# Minibinder replacements against an actinomycete EthD domain-containing protein

The target is an EthD domain-containing protein from Actinomycetes.

Target sequence: MAESLLLAWASPASQESLAEFDTWYDEVHIPELRAAIPSISRVQRFQLVDPANGPTGRYLAVYEMDDADVAAAAAALGGGVKSGRIRMTAAMDTAITPPVTQWYQAHQA

Starting binder sequence: SEREREIREKLRQGEEFMRFLRESARRAEGQPPAAARELLRQAAELERLARAVRAGNLEDFELFKELLEDRMARYI

Here is the predicted structure of the unmutated complex.
């Protein structure tokens, strides 16, 4: 059961880069994030769809975490970036729709 | 020393990140020109600081490190 989420918006640099971006994401990025944030229990990737116009070129990775300590997870991600353990790719759009991260905690009403 | 090793490692990370920025700008070719120029501006800013650090201006090392780490976090 997920206690928190990381929503990571990141899109390929172009249609031509899509395969490279997907390979990097699945084979490099997700493993590096899982190593940095052990509470990650499930990762699923989605494509943004405009109901009127169909699939877009924007993608979302949803990381489910079993730990509600969002601050600790965000600090671990930052540490991985600072140390070089979490790498980046030029196959990702850095210019027009750069990556965005959002952190969520399970909401109990 | 540990400090000399840290400086060399951050300079290496900076070179790698500057290559990333330049390759990203190249892939943005044919997009709005402002997007590619901003990536190249960031690379030039980091290169200027890296040169100062290599020349022995260690007061700039903390600025270089902070800028590098901040910018890397934007692209993950």
């Amino acid at each position: 059961m997920a206690e928190s989420l990381l929503l990571a918006w990141a899109s390929p640099a172009s249609q031509e880069s899509l395969a490279e971006f997907d390979t990097w994401y699945d084979e490099v990025h997700i493993p590096e994030l899982r190593a940095a944030i052990p509470s990650i229990s499930r990762v699923q990737r989605f494509q943004l769809v405009d109901p009127a116009n169909g699939p877009t070129g924007r993608y979302l990775a949803v990381y489910e975490m079993d730990d509600a300590d969002v601050a600790a997870a965000a600090a671990a991600l930052g540490g991985g970036v600072k140390s070089g353990r979490i790498r980046m790719t030029a196959a990702m759009d850095t210019a027009i729709t750069p990556p965005v991260t959002q952190w969520y905690q399970a909401h109990q009403a | 020393s540990e400090r000399e090793r840290e400086i060399r490692e951050k300079l290496r990370q900076g070179e790698e990140f500057m290559r990333f920025l330049r390759e990203s700008a190249r892939r943005a070719e044919g997009q709005p020109p402002a997007a590619a120029r901003e990536l190249l501006r960031q690379a030039a800013e980091l290169e200027r600081l890296a040169r100062a650090v290599r020349a022995g201006n260690l007061e700039d090392f903390e600025l270089f490190k902070e800028l590098l780490e901040d910018r890397m976090a934007r692209y993950i």

All structures here are computed, as is every verdict on whether binding rises, falls or holds; nothing is measured.

## Helix 1 around the target's Ala90

The first candidate changes two residues in the binder's helix 1, arginine 27 to lysine and glutamine 31 to leucine. Arg27 hydrogen-bonds to the target's Ser17, forms a salt bridge with its Glu20 and rests against its Ala90, while Gln31 touches the target's Ile96. Swap in this pair and the binder ends up much weaker in the prediction, so the starting design remains the baseline. Leu31 still meets Ile96, and Lys27 keeps the salt bridge and Ala90 but misses Ser17. Lysine offers fewer hydrogen-bonding options than arginine, which may contribute, though either replacement could be responsible.

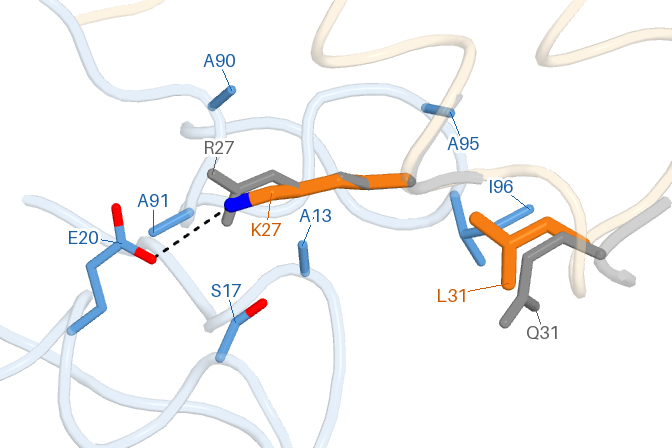
Arginine 27 to lysine and glutamine 31 to leucine near the target's Ser17, Glu20, Ala90 and Ile96, with old side chains gray, new ones orange and target residues blue. Only one of the repeated predictions is pictured each time, with dashes for its possible hydrogen bonds; the description keeps to bonds found in a majority of the models.

Next comes arginine 27 to methionine alone, at that same junction of the target's Ser17, Glu20 and Ala90. Introducing it is predicted to lower binding. Met27 gives up all three partners and touches the target's Ala13 instead, which suggests that a nonpolar chain cannot cover for arginine's polar interactions. The drop is smaller than before, so the missing Ser17 bond probably isn't the whole explanation for the first candidate.

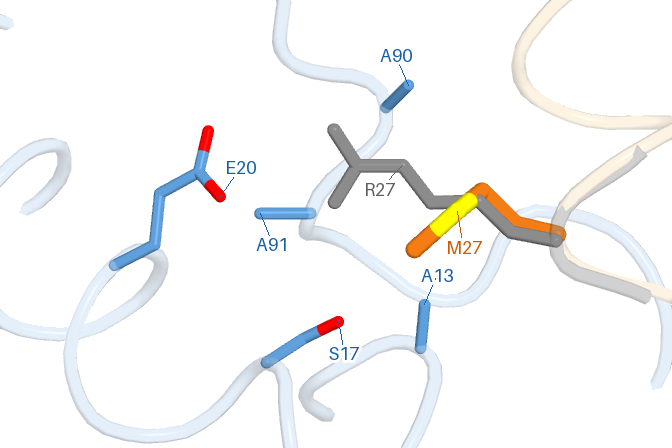
Arginine 27 to methionine beside the target's Ala13, Ser17, Glu20 and Ala90.

Another helix 1 candidate pairs lysine 10 to serine with glutamate 23 to glutamine. Lys10 hydrogen-bonds to the backbone of the target's Lys82, and Glu23 lies against the target's Ala90. Owing to these replacements, the modelled complex weakens sharply. The binder can't be placed reliably, so there are no new contacts to read. Serine may be too short to reach that backbone, but its effect can't be separated from the lost charge at 23.

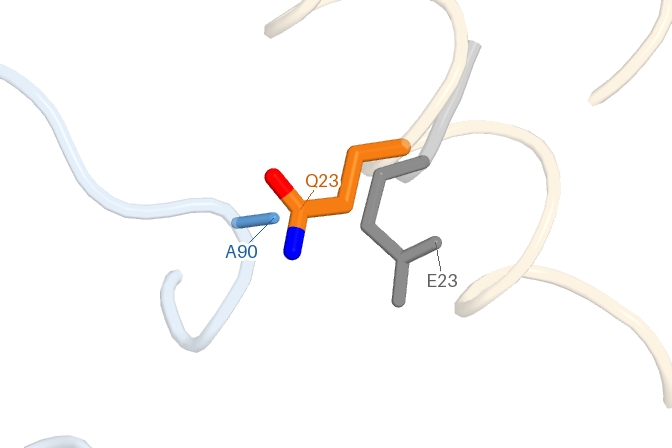
Glutamate 23 to glutamine beside the target's Ala90.

Now take phenylalanine 20 to tyrosine. Phe20, also in helix 1, lies across the target's loop residues Met88, Thr89, Ala90 and Thr94. Per the model, this replacement probably impairs recognition severely, and no dependable bound arrangement emerges. Only a hydroxyl is added, so I infer that the site lacks either room or a partner for it.

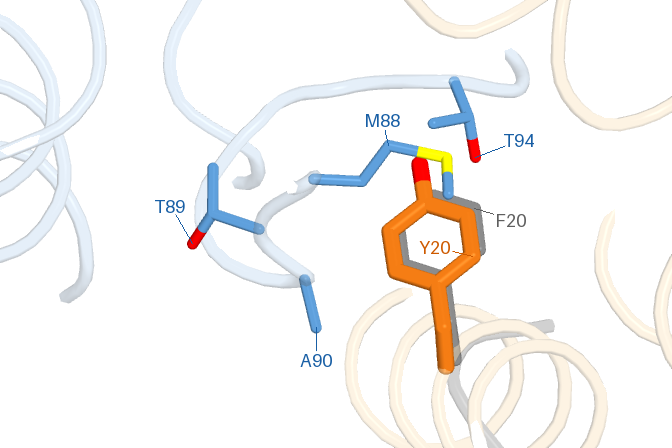
Phenylalanine 20 to tyrosine with the target's Met88, Thr89, Ala90 and Thr94.

Phenylalanine 20 to leucine comes with glutamate 23 to serine, changing two binder residues that share the target's Ala90. Next to the baseline, this variant is predicted to bind far worse. Its position on the target is again uncertain. Both new side chains are smaller and could leave the loop poorly covered, although neither is tested alone.

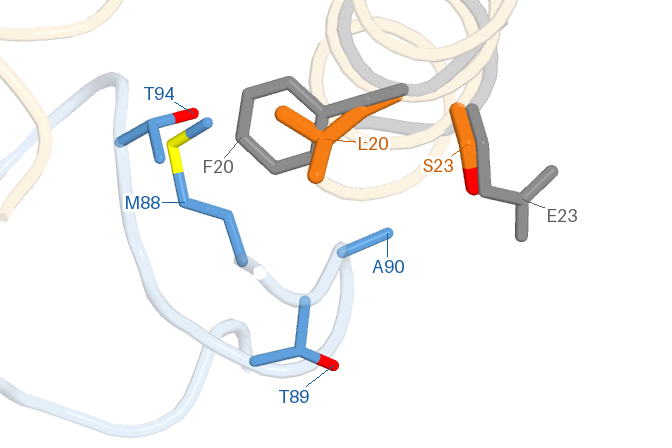
Phenylalanine 20 to leucine and glutamate 23 to serine by the target's Met88, Thr89, Ala90 and Thr94.

The next candidate combines phenylalanine 20 to isoleucine, on the same loop patch, with leucine 39 to alanine in helix 2. Leu39 only grazes the target's Thr94 and Ala95. Swap these in and you get a much weaker predicted binder. Ile20 keeps Met88 and Ala90 but loses Thr89 and Thr94, and Ala39 just brushes Ala95. The binder's Ser24 gains hydrogen bonds to the target's Thr94 and Met92 backbone, evidently without compensating. Together, the position 20 variants suggest that this patch suits a broad, flat ring with no polar tip.

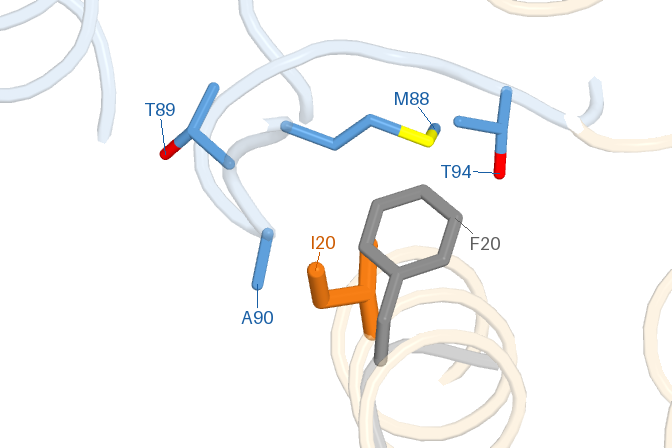
Phenylalanine 20 to isoleucine with the target's Met88, Thr89, Ala90 and Thr94.

## The binder loop beside the target's Ile96

Proline 32 to alanine alters the loop after helix 1, where Pro32 sits against the target's Ile96. Introducing this replacement is expected to raise binding, and the candidate becomes the baseline. Ala32 makes only glancing contact with the target's Ala95 and Ile96, so the contacts don't explain the gain. Removing proline's backbone restraint might let the loop settle more comfortably.

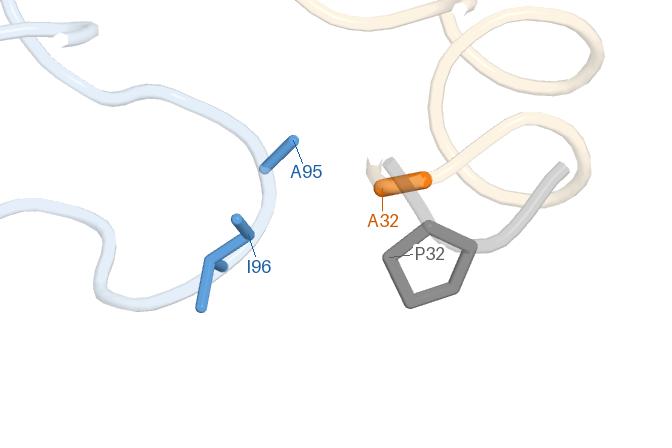
Proline 32 to alanine next to the target's Ala95 and Ile96.

## Around the target's Lys82 and Met88

With Ala32 in place, the next replacements are phenylalanine 17 to methionine in helix 1 and methionine 72 to tryptophan in helix 3. Both old residues press on the target's Met88, and Met72 also reaches its Val81. Owing to this pair, the predicted complex weakens greatly and has no trustworthy geometry. Trading a rigid ring for a flexible chain could loosen the packing, and tryptophan could crowd it; either might be the cause.

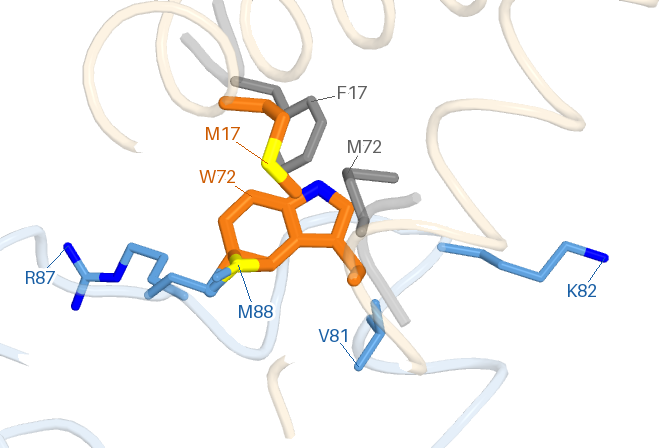
Phenylalanine 17 to methionine and methionine 72 to tryptophan near the target's Val81, Lys82, Arg87 and Met88.

Glutamine 13 to valine is tried with asparagine 57 to arginine. Gln13, in helix 1, hydrogen-bonds to the backbone of the target's Lys82 and Ser83, whereas the binder's loop residue Asn57 has no lasting target contact. Per the model, the pair probably enhances recognition, and both are carried into the baseline. Val13 sits against the target's Gly84, the binder's Tyr75 picks up the target's Met88, and Arg57 has no lasting contact either. Glycine leaves room for a close approach, so compact nonpolar packing may serve better than the two hydrogen bonds. An indirect contribution from Arg57 remains possible.

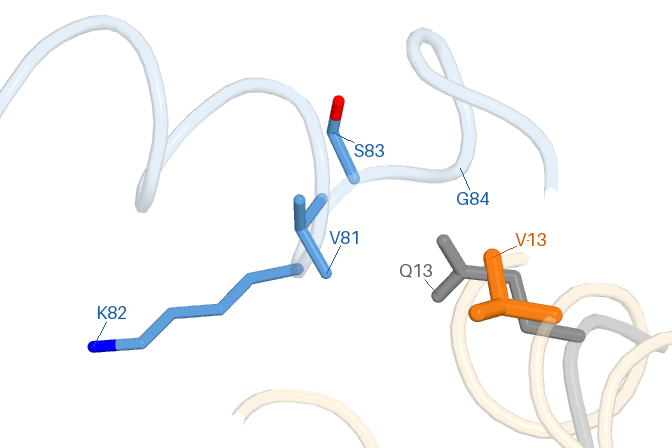
Glutamine 13 to valine beside the target's Val81, Lys82, Ser83 and Gly84.

Valine 13 to isoleucine adds one carbon to the side chain resting on the target's Gly84. Next to the baseline, this variant is predicted to bind about equally well, and Val13 stays. Ile13 touches the target's Ser83 instead. The binder's Ile76 gains the target's His29 and Ile86, while its Tyr75 loses Met88, so the changes may roughly cancel.

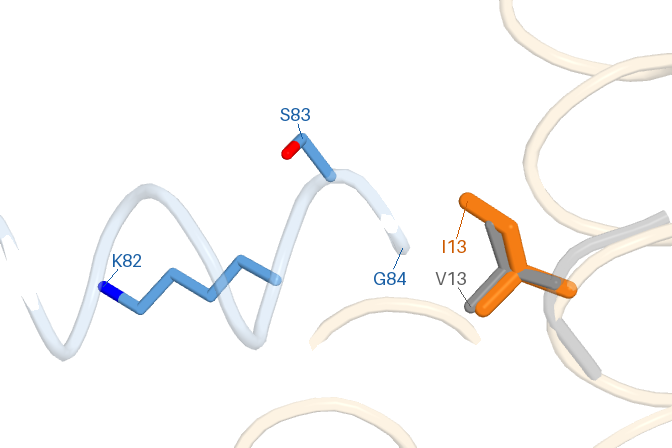
Valine 13 to isoleucine beside the target's Lys82, Ser83 and Gly84.

Lysine 10 to phenylalanine and glutamate 69 to tyrosine both involve the target's Lys82. Lys10 bonds to its backbone, and Glu69, in helix 3, leans against it. Swap in the two rings and the binder ends up weaker in the model. Phe10 finds no steady partner, while Tyr69 touches the target's Gly78 and Lys82. The lost hydrogen bond is a plausible cause, as is removing a negative charge beside a lysine.

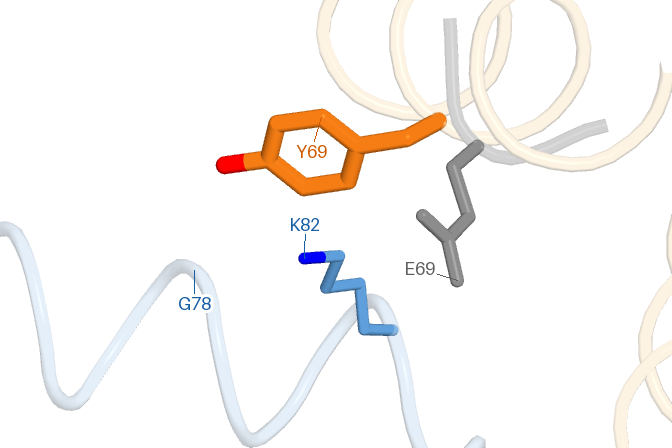
Glutamate 69 to tyrosine with the target's Gly78 and Lys82.

Methionine 72 to phenylalanine is a single replacement at the binder's contact with the target's Val81 and Met88. Introducing it is predicted to lower binding substantially. Phe72 keeps both partners and adds the target's Lys82, which also forms a salt bridge with the binder's Glu69. However, Lys10 loses its backbone hydrogen bond, and Val13 shifts from the target's Gly84 to Ser83. A rigid ring seems to displace its neighbors where flexible methionine fits, which is also consistent with the tryptophan candidate.

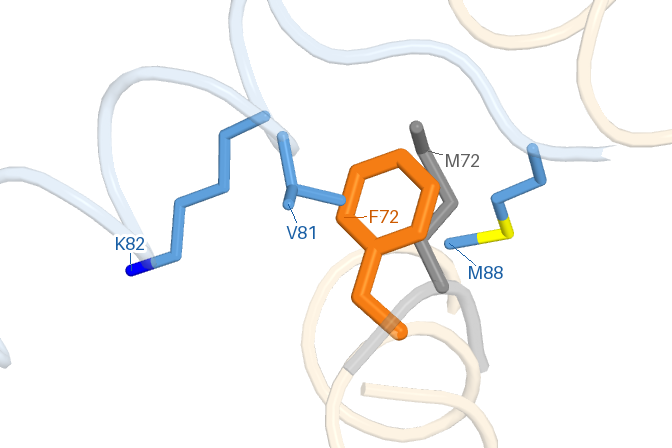
Methionine 72 to phenylalanine among the target's Val81, Lys82 and Met88.

## The target's Gly84 and Thr94

Here valine 13 to histidine accompanies leucine 39 to threonine. Val13 rests on the target's Gly84, and Leu39 skims its Thr94. Owing to these replacements, the computed complex weakens. His13 touches the target's Ser83 and Gly84 and bonds to the Ser83 backbone, but Thr39 has no steady contact and the binder's Ser24 loses Thr94. Thinner coverage of Thr94 may outweigh the new bond, or histidine may suit position 13 less well.

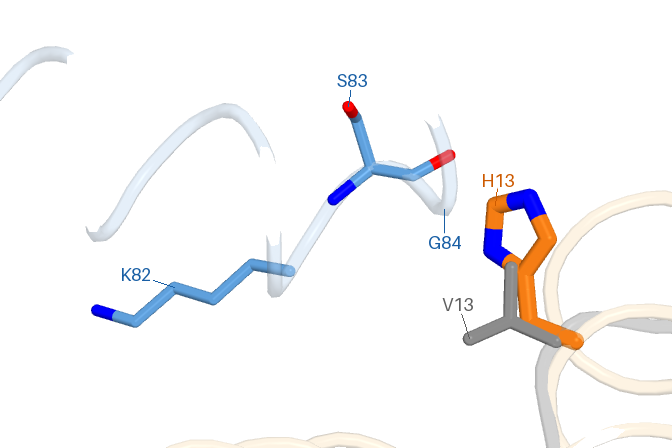
Valine 13 to histidine beside the target's Lys82, Ser83 and Gly84.

The next candidate takes leucine 39 to histidine and glutamate 69 to aspartate. Leu39 is at the fringe of the target's Thr94, and Glu69 lies against its Lys82. Per the model, this probably enhances recognition, so both replacements join the baseline. His39 packs against Thr94 and hydrogen-bonds to it, while Asp69 keeps the charge and the Lys82 contact. Histidine has more reach than the alanine and threonine tried here and, unlike leucine, can pair with a hydroxyl. That makes it the likelier contributor, though it is not isolated.

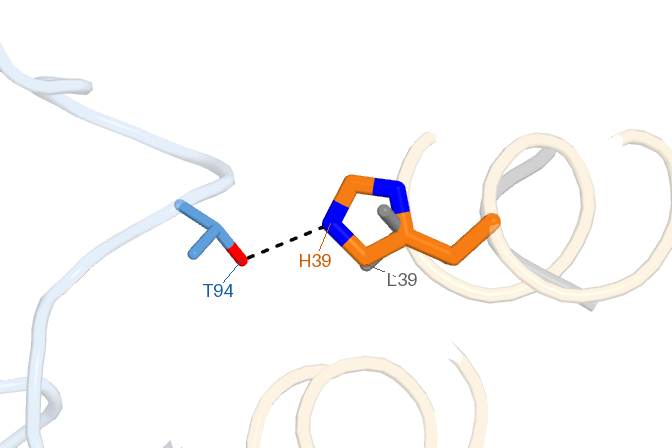
Leucine 39 to histidine next to the target's Thr94.

Valine 13 to alanine is combined with tyrosine 75 to histidine. Val13 covers the target's Gly84, and Tyr75, in helix 3, spans its Met88 and Thr94. Next to the baseline, this variant is expected to bind far worse, and the model settles on no reliable placement. Both side chains shrink, so reduced packing at either site could account for it.

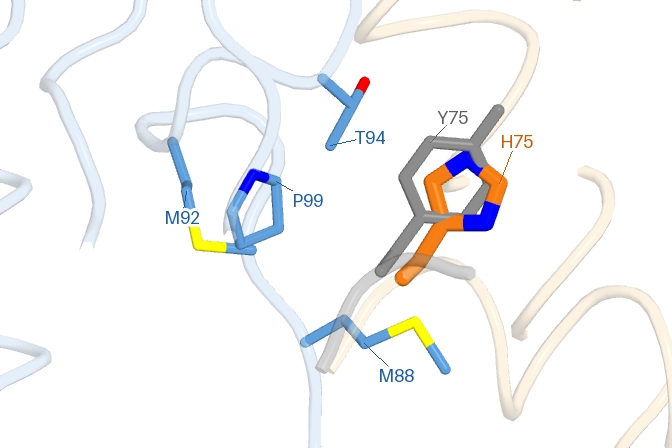
Tyrosine 75 to histidine near the target's Met88, Met92, Thr94 and Pro99.

## The rim near the target's Ile96 and outlying binder positions

Glutamine 31 to arginine changes the end of helix 1, where Gln31 now only brushes the target's Ala13 and Ile96. Swap it in and predicted binding stays about level with the baseline, which keeps Gln31. Arg31 lies against Ile96 but makes no salt bridge or hydrogen bond to the target, suggesting that a little more contact here adds little.

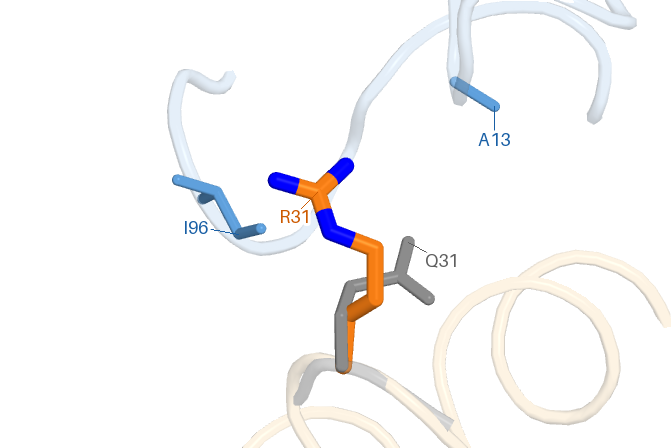
Glutamine 31 to arginine near the target's Ala13 and Ile96.

Alanine 32 to phenylalanine comes with aspartate 69 to tyrosine. Ala32 lightly touches the target's Ala95 and Ile96, and Asp69 meets its Lys82. Introducing both is predicted to lower binding. Phe32 packs more fully on Ala95 and Ile96, and Tyr69 retains Lys82, but the binder's Arg27 loses its bond to the target's Ser17. The ring at 32 may nudge helix 1. Tyr69 also appears in an earlier weaker candidate, so the lost charge is another suspect.

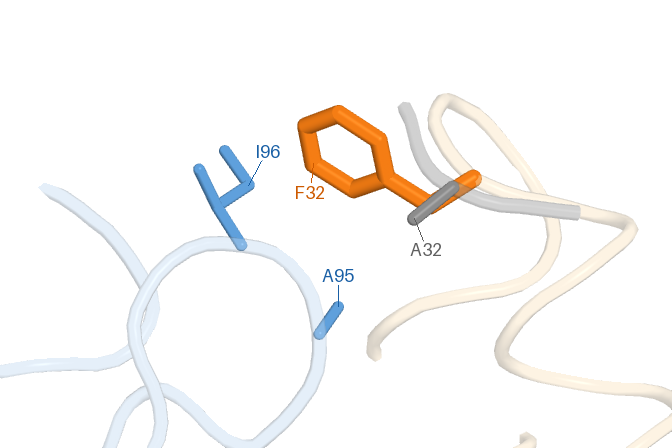
Alanine 32 to phenylalanine against the target's Ala95 and Ile96.

Arginine 19 to alanine in helix 1 is paired with glutamine 42 to glutamate in helix 2. Neither old residue contacts the target consistently. With these replacements, the modelled complex holds about as before, and the baseline is unchanged. The new residues make no steady contact either, which probably explains the tolerance.

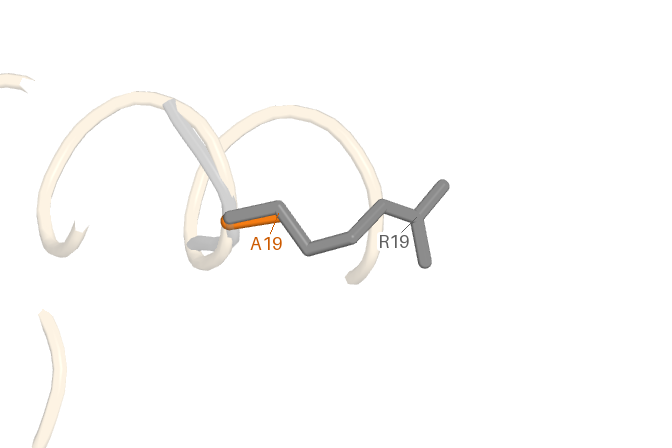
Arginine 19 to alanine, with no target residue near enough to be drawn.

## The whole interface

The best design carries glutamine 13 to valine, proline 32 to alanine, leucine 39 to histidine, asparagine 57 to arginine and glutamate 69 to aspartate. It is predicted to bind far better than the starting design, with a confidently modelled interface.

Final binder sequence: SEREREIREKLRVGEEFMRFLRESARRAEGQAPAAAREHLRQAAELERLARAVRAGRLEDFELFKELLDDRMARYI

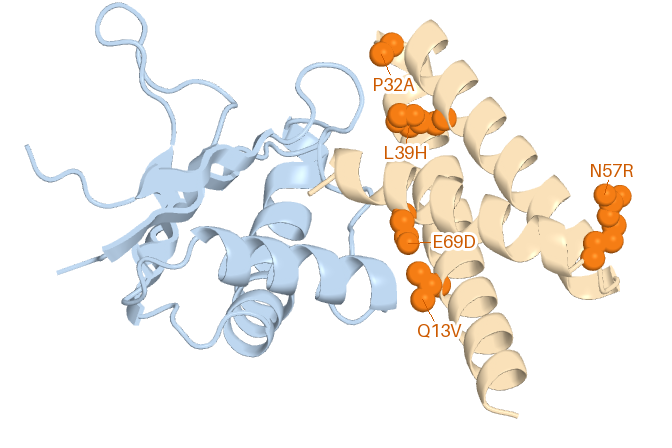
The final complex, with the target pale blue, the binder pale orange and side chains that differ from the start as orange spheres.

The predictions favor close nonpolar packing on the target's loop from Met88 to Thr94. On the binder, that means phenylalanine at 20, supported by Phe17, Tyr75 and a flexible methionine at 72, with Glu23 and Ser24 lining the same loop. Evidence for 17, 23 and 75 comes only from paired replacements, and 24 is never varied.

Around that patch, they favor arginine at 27 for the target's Ser17 and Glu20, lysine at 10 for its Lys82 backbone, an acidic residue at 69 beside that lysine, and histidine at 39 for its Thr94. Position 13 suits valine or isoleucine near the target's Ser83 and Gly84, and position 32 suits a small alanine.

They argue against a hydroxyl or smaller aliphatic side chain at 20, an aromatic ring at 72, losing arginine's polar contacts at 27 and, less certainly, tyrosine at 69. Extra contacts are no guarantee of better predicted binding, especially when they come at the cost of the Lys10 or Arg27 hydrogen bonds.